# Fitting a nanobody to the N-terminal tail and helices of Ybl77

This site on Ybl77, from Enterobacteriaceae, posed an awkward chemical problem. A few hydrophobic side chains lay among charged helical surfaces and exposed loop backbone, so a binder had to cover nonpolar surface without stranding the polar groups around it.

The target sequence: MKKVFTQEEREKIKRQVVELVRQSGRETLRQLEAKTGATRYLLSVLARELVASGDVYNSGYGLFPSEQARKDWQNARKKTIKGKGEKTGCG

The starting nanobody: QVQLQESGGGLVQAGGSLRLSCAASERISSFANMGWYRQAPGKEREFVATILKLGVSAYADSVKGRFTISRDNAKNTVYLQMNSLKPEDTAVYYCAAGRLARGDEYDYWGQGTQVTVSS

Numbering runs sequentially along each chain, without an antibody scheme. Every structure and every effect on binding here was a computational judgment, not a measurement.

Initially, the binder's CDR2 laid Leu52 against target Phe5, Gly37 and Ala38, and Leu54 against Gln16, Lys35 and Thr36, while CDR3 reached the target's N-terminal tail. A script chose the substitutions, making each design from the best so far, the baseline.

## 1. L54S and D104K

L54S with D104K likely disfavored complex formation strongly, and no reliable pose emerged. Binder Leu54 had packed against target Gln16, Lys35 and Thr36, and Asp104 had hydrogen-bonded to the backbone of target Met1 and Lys2. Serine offers little packing surface and lysine reverses the charge, so either could have been responsible.

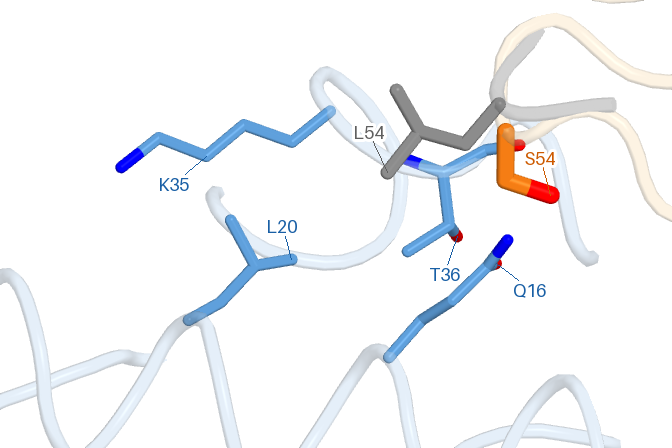
L54S overlaid on the earlier pose near target Gln16, Lys35 and Thr36, with the old side chain gray, the new one orange and target residues blue. In every panel, a dashed line is a polar contact in that particular model; a bond that most other predictions lack is treated as absent in the text.

## 2. N33S and A58G

For N33S with A58G, the predicted consequence was improved binding. In CDR1, Asn33 had only grazed target Lys3, and serine made no lasting contact. In CDR2, Gly58 gave up alanine's packing against target Phe5, but neighboring Tyr59 gained a backbone-to-backbone hydrogen bond with target Val4. Binder Phe47 and Thr50 moved from Lys3 to Val4 and Phe5, respectively, and Gly103 lost its bond to Lys3. Removing a methyl group may have let the tail settle differently, though neither substitution was tested alone. Both entered the baseline.

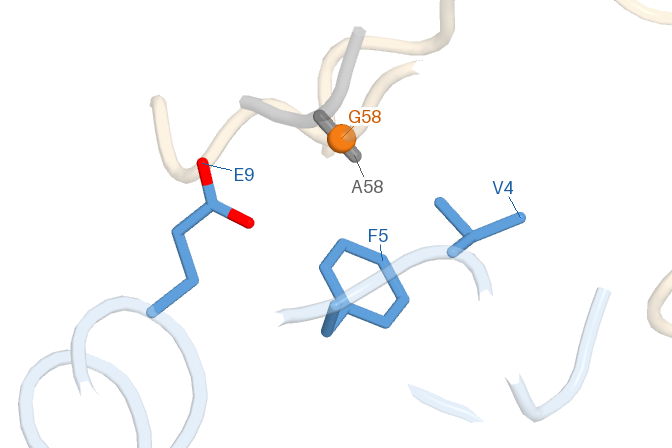
A58G beside target Val4, Phe5 and Glu9.

## 3. L54T and D104I

Computed for L54T with D104I: much weaker binding. The complex could not be placed with confidence. Binder Asp104 by now only brushed target Met1, so suspicion fell on Thr54, probably too short and polar to reproduce leucine's packing.

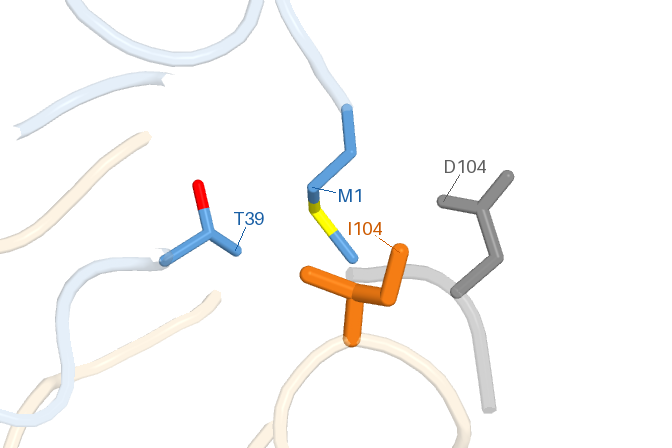
D104I overlaid on the earlier pose near target Met1 and Thr39.

## 4. T50D and L54K

T50D with L54K likely made complex formation far less favorable, leaving no dependable pose. In CDR2, Thr50 had rested on target Phe5, and Leu54 against target Lys35. Both substitutions put charge into packed positions, where shedding water was presumably costly.

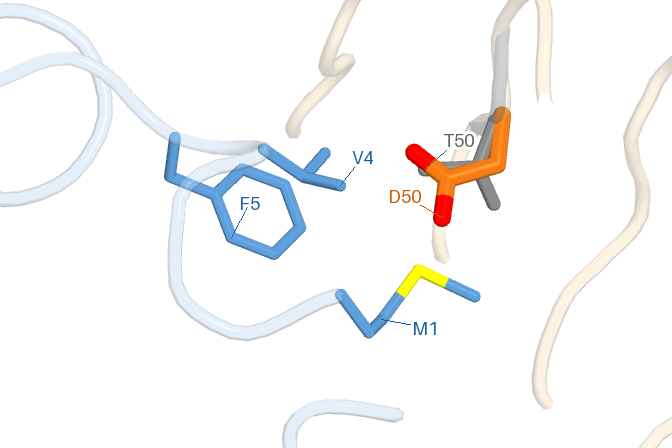
T50D overlaid on the earlier pose near target Val4 and Phe5.

## 5. L54H and Y106F

With L54H and Y106F, predicted binding worsened sharply, and the pose became uncertain. Binder Tyr106 had no persistent target contact in this baseline. That pointed toward His54, whose flat, polar ring may have fitted poorly between target Gln16 and Thr36.

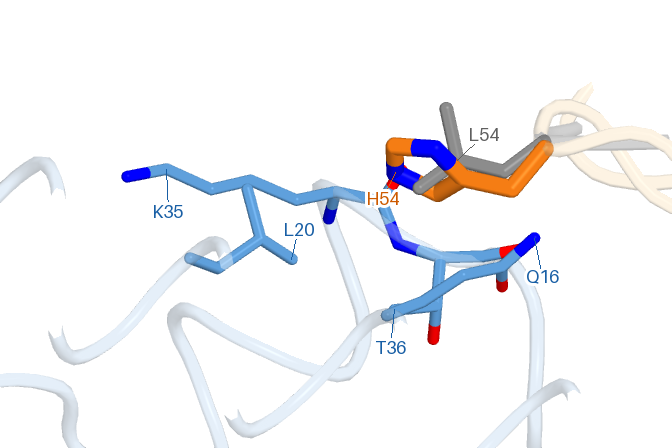
L54H overlaid on the earlier pose near target Gln16, Leu20, Lys35 and Thr36.

## 6. V56T and Y59L

V56T with Y59L was computed to bind far more weakly, without a trustworthy pose. Binder Val56 had lain against target Phe5, Glu9 and Ile13, where threonine would bring a hydroxyl into a largely nonpolar contact. Tyr59 had bonded to target Val4 through its backbone, so any harm from leucine was probably indirect.

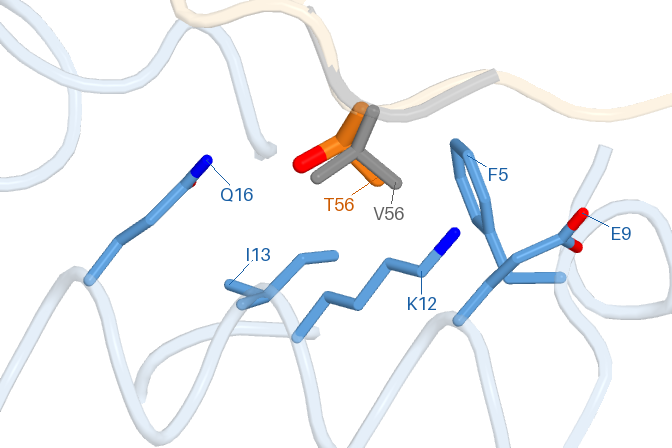
V56T overlaid on the earlier pose near target Phe5, Glu9 and Ile13.

## 7. L52F and D104T

L52F with D104T likely hindered complex formation severely, and no clear arrangement was found. Binder Leu52 had fitted against target Phe5, Gly37 and Ala38, perhaps too snugly for an aromatic ring. Replacing Asp104, despite its faint contact with target Met1, could also have contributed.

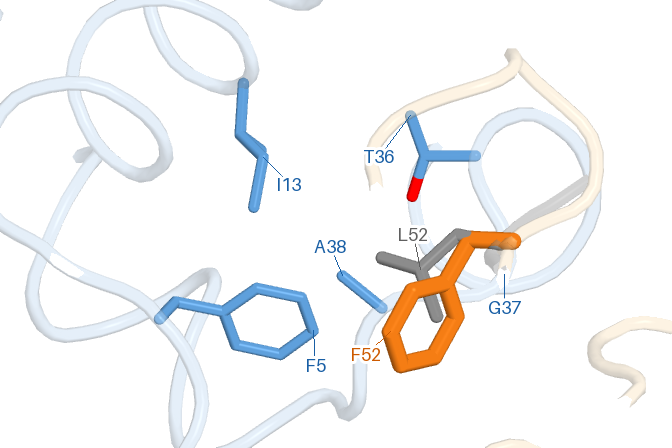
L52F overlaid on the earlier pose near target Phe5, Gly37 and Ala38.

## 8. L54S and G58F

For L54S with G58F, the modelled consequence was much poorer binding, with no credible pose. Serine again removed leucine's packing surface, while Phe58 may have crowded target Val4 and Phe5, which had passed close to the binder's glycine.

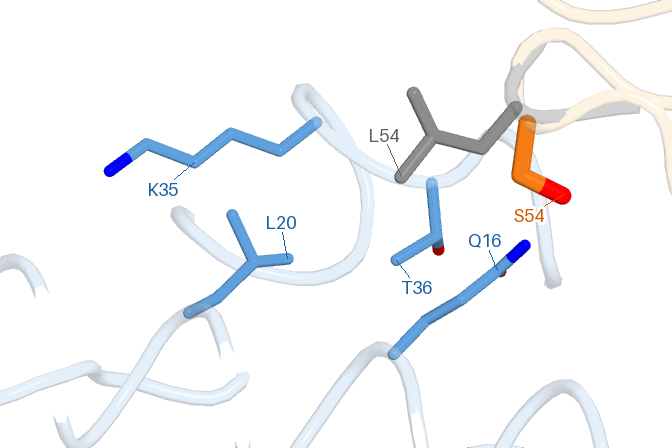
L54S overlaid on the earlier pose near target Gln16, Lys35 and Thr36.

## 9. L54K and G58S

Computed for L54K with G58S: a large loss of binding. The pose was unresolved. Binder Lys54 would have brought a positive charge beside target Lys35, and even serine at position 58 might have taken room from the tail.

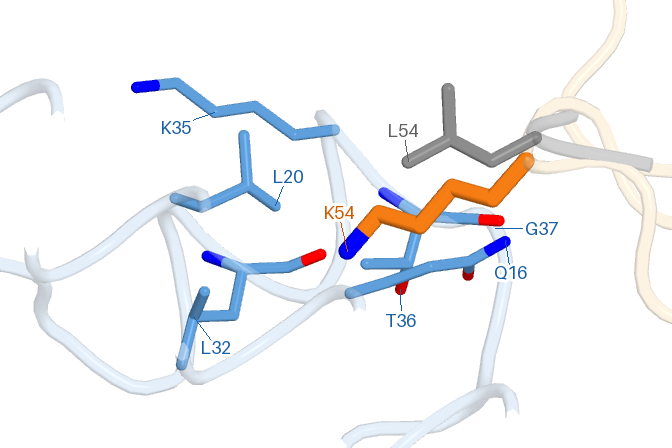
L54K overlaid on the earlier pose near target Gln16, Lys35 and Thr36.

## 10. A32S and D104G

A32S with D104G likely disfavored complex formation by a wide margin. In CDR1, Ser32 skimmed target Thr36 as well as the Gly37 that alanine had brushed, and Gly104 lost aspartate's marginal contact with target Met1. These small contact changes did not explain the result.

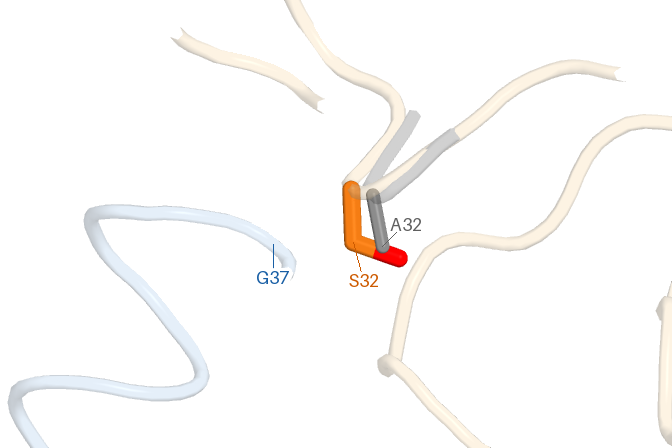
A32S beside target Gly37.

## 11. A32H and L54Y

With A32H and L54Y, predicted binding fell steeply, and no pose was convincing. Both added rings near the target's Thr36–Gly37 turn, where the binder's alanine and leucine may have left little spare room.

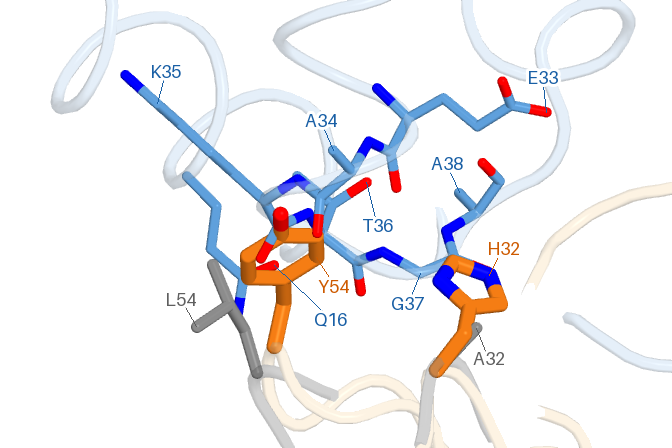
L54Y and A32H overlaid on the earlier pose near target Gln16, Thr36 and Gly37.

## 12. T50D and D104P

T50D with D104P gave far weaker computed binding and no reliable placement. Asp50 put an acid where threonine had met target Phe5, possibly repelling nearby target Glu9. Pro104 may separately have restricted the CDR3 backbone.

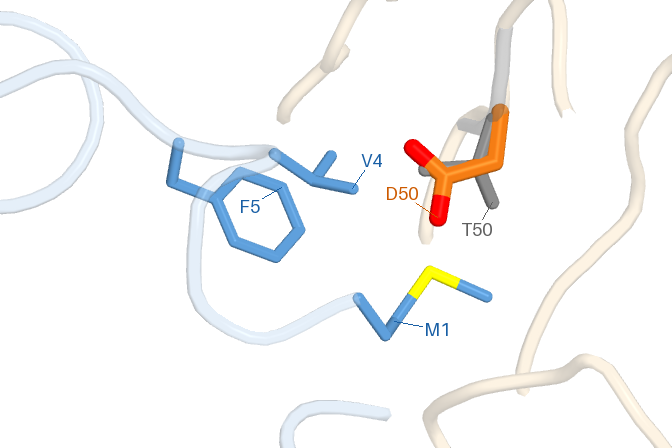
T50D overlaid on the earlier pose near target Met1, Val4 and Phe5.

## 13. T50R and D104E

T50R with D104E likely favored complex formation strongly. Binder Arg50 kept the packing against target Phe5 while adding a hydrogen bond to the Val4 backbone and a salt bridge with Glu9. Arginine seemed suited to this mixed patch, having a nonpolar stem and a charged tip that donates hydrogen bonds in several directions. Binder Glu104 lay against target Thr39 and paired its backbone with that of Lys3.

The pose shifted. Binder Ser33 now hydrogen-bonded to target Lys3, Ala32 met Gly37 and Tyr37 met Met1, while binder Phe47 and Tyr59 released Val4, and Val56 left Phe5. The credit belonged to the pair, which was carried into the baseline.

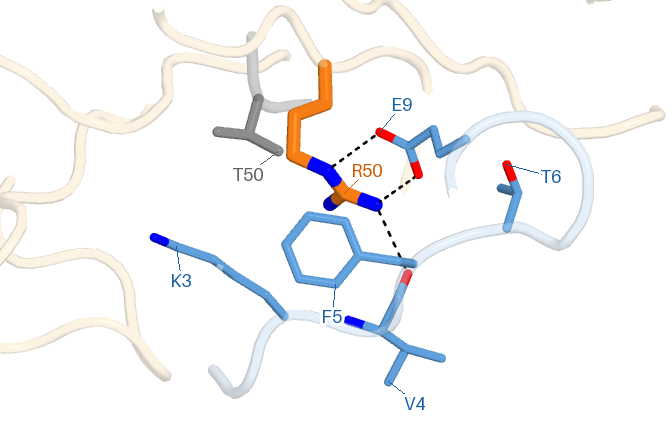
T50R beside target Val4, Phe5 and Glu9.

## 14. R50K and L100H

For R50K with L100H, the predicted consequence was much worse binding. In a shifted pose, binder Lys50 touched target Val4 and Phe5 but lacked arginine's hydrogen bond and salt bridge, suggesting that positive charge alone was insufficient. However, His100 in CDR3 also lost leucine's packing against target Glu33 and Ala34.

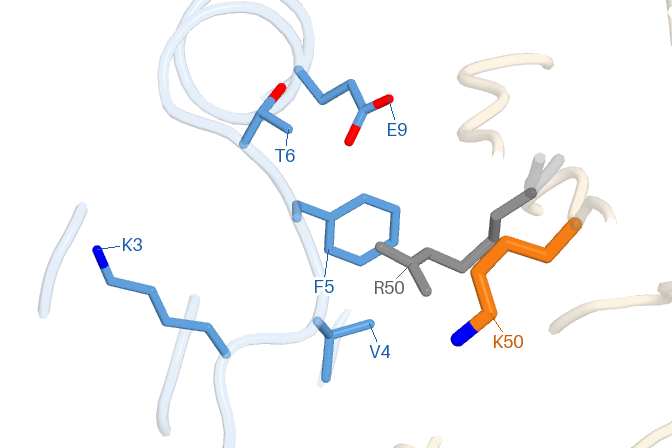
R50K beside target Val4, Phe5 and Glu9.

## 15. R50T and E105D

Computed for R50T with E105D: greatly weakened binding. Binder Thr50 retained target Phe5 but lost the polar links to Val4 and Glu9, and the pose moved. The shorter Asp105 also let go of target Met1. This fitted a role for arginine's reach without isolating it.

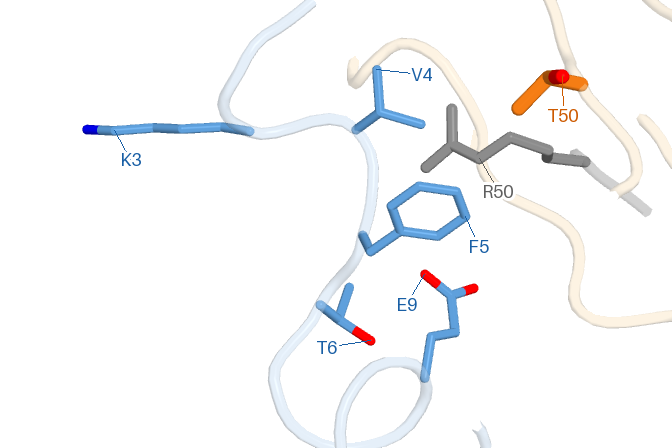
R50T beside target Val4, Phe5 and Glu9.

## 16. L54D and G98Q

L54D with G98Q likely impeded complex formation heavily, leaving the pose undetermined. Binder Leu54 had packed among target Gln16, Leu20, Lys35 and Thr36, its backbone bonded to Gln16 and Thr36. A carboxylate was probably costly to bury there, while Gln98 added bulk near target Lys3.

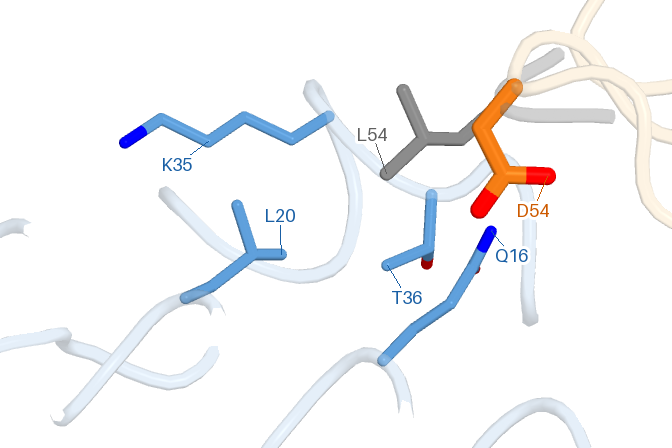
L54D overlaid on the earlier pose near target Gln16, Leu20, Lys35 and Thr36.

## 17. S57A and E104D

With S57A and E104D, modelled binding deteriorated greatly. The pose shifted, and binder position 57 lost its backbone hydrogen bond to target Lys12. Asp104 kept glutamate's charge but held neither target Lys3 nor Thr39, suggesting that side-chain length mattered.

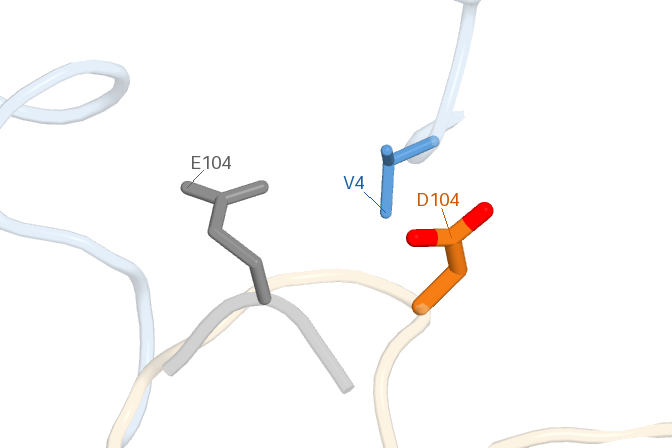
E104D near target Val4, with the old binder laid onto the new pose.

## 18. G55F and Y106H

G55F with Y106H was computed to bind much less tightly, with no secure pose. Binder Gly55 had just grazed target Gln16, and phenylalanine might have strained that CDR2 turn. Histidine might equally have weakened Tyr106's packing against target Lys3.

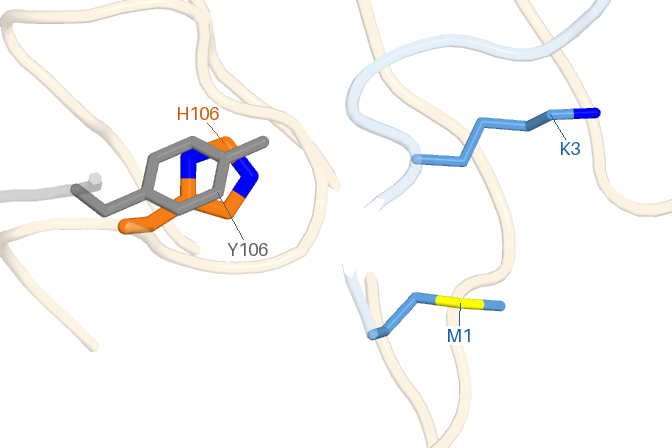
Y106H beside target Met1 and Lys3.

## 19. S57K and A101R

S57K with A101R likely favored complex formation. In CDR3, Ala101 had made no lasting contact, whereas arginine packed against target Arg30 and Glu33, hydrogen-bonding to the former's backbone and forming a salt bridge with the latter. Binder Lys53 also gained packing against target Ala34. These gains apparently outweighed Arg30's nearby positive charge and position 57's lost backbone bond to target Lys12. Tolerance of that loss also hinted that E104D had been the costlier substitution in design 17. Both S57K and A101R were kept.

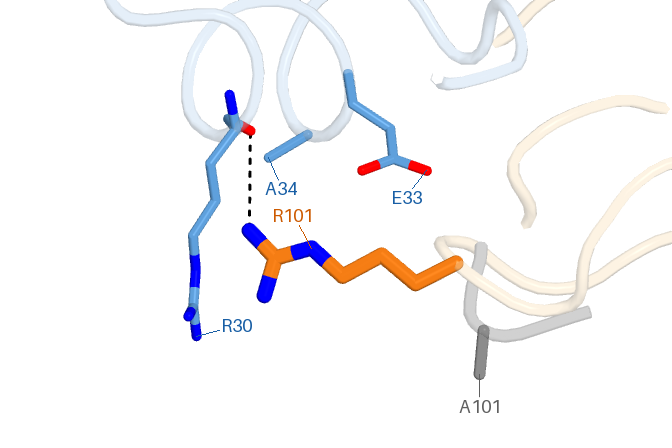
A101R beside target Arg30, Glu33 and Ala34.

## What this target wants from a binder

Design 19 was the best overall, with far better predicted binding than the start. It carried N33S, T50R, S57K, A58G, A101R and D104E.

Its sequence: QVQLQESGGGLVQAGGSLRLSCAASERISSFASMGWYRQAPGKEREFVARILKLGVKGYADSVKGRFTISRDNAKNTVYLQMNSLKPEDTAVYYCAAGRLRRGEEYDYWGQGTQVTVSS

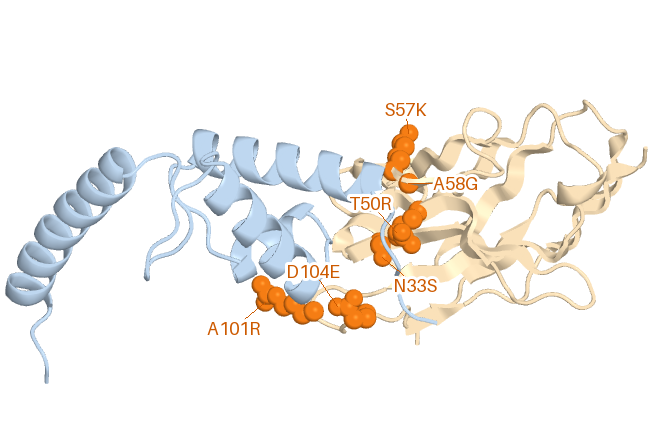
The final complex, with the target pale blue, the binder pale orange and side chains that differ from the start as orange spheres.

The predictions favored an aliphatic core in CDR2: Leu52 against target Phe5, Ile13 and Ala38, Leu54 between Gln16 and Thr36, and Val56 along the first helix. Backbone hydrogen bonds from binder Lys53 and Leu54 to target Thr36 accompanied that packing.

Around this core they favored long, charged side chains that could both pack and make polar contacts: Arg50 reaching target Val4, Phe5 and Glu9, Arg101 reaching Arg30 and Glu33, and Glu104 spanning Lys3 and Thr39. Binder Leu100 covered target Ala34, while Glu105, Tyr106 and framework residues cradled the tail.

The predictions disfavored designs with polar, charged or aromatic replacements for binder Leu54, a ring at 52, a hydroxyl at 56, added bulk at Gly55 or Gly58, or shorter substitutes for Arg50 and Glu104, even of the same charge. Because substitutions always came in pairs, these preferences remained inferences, with retention of Leu54 the most consistently supported.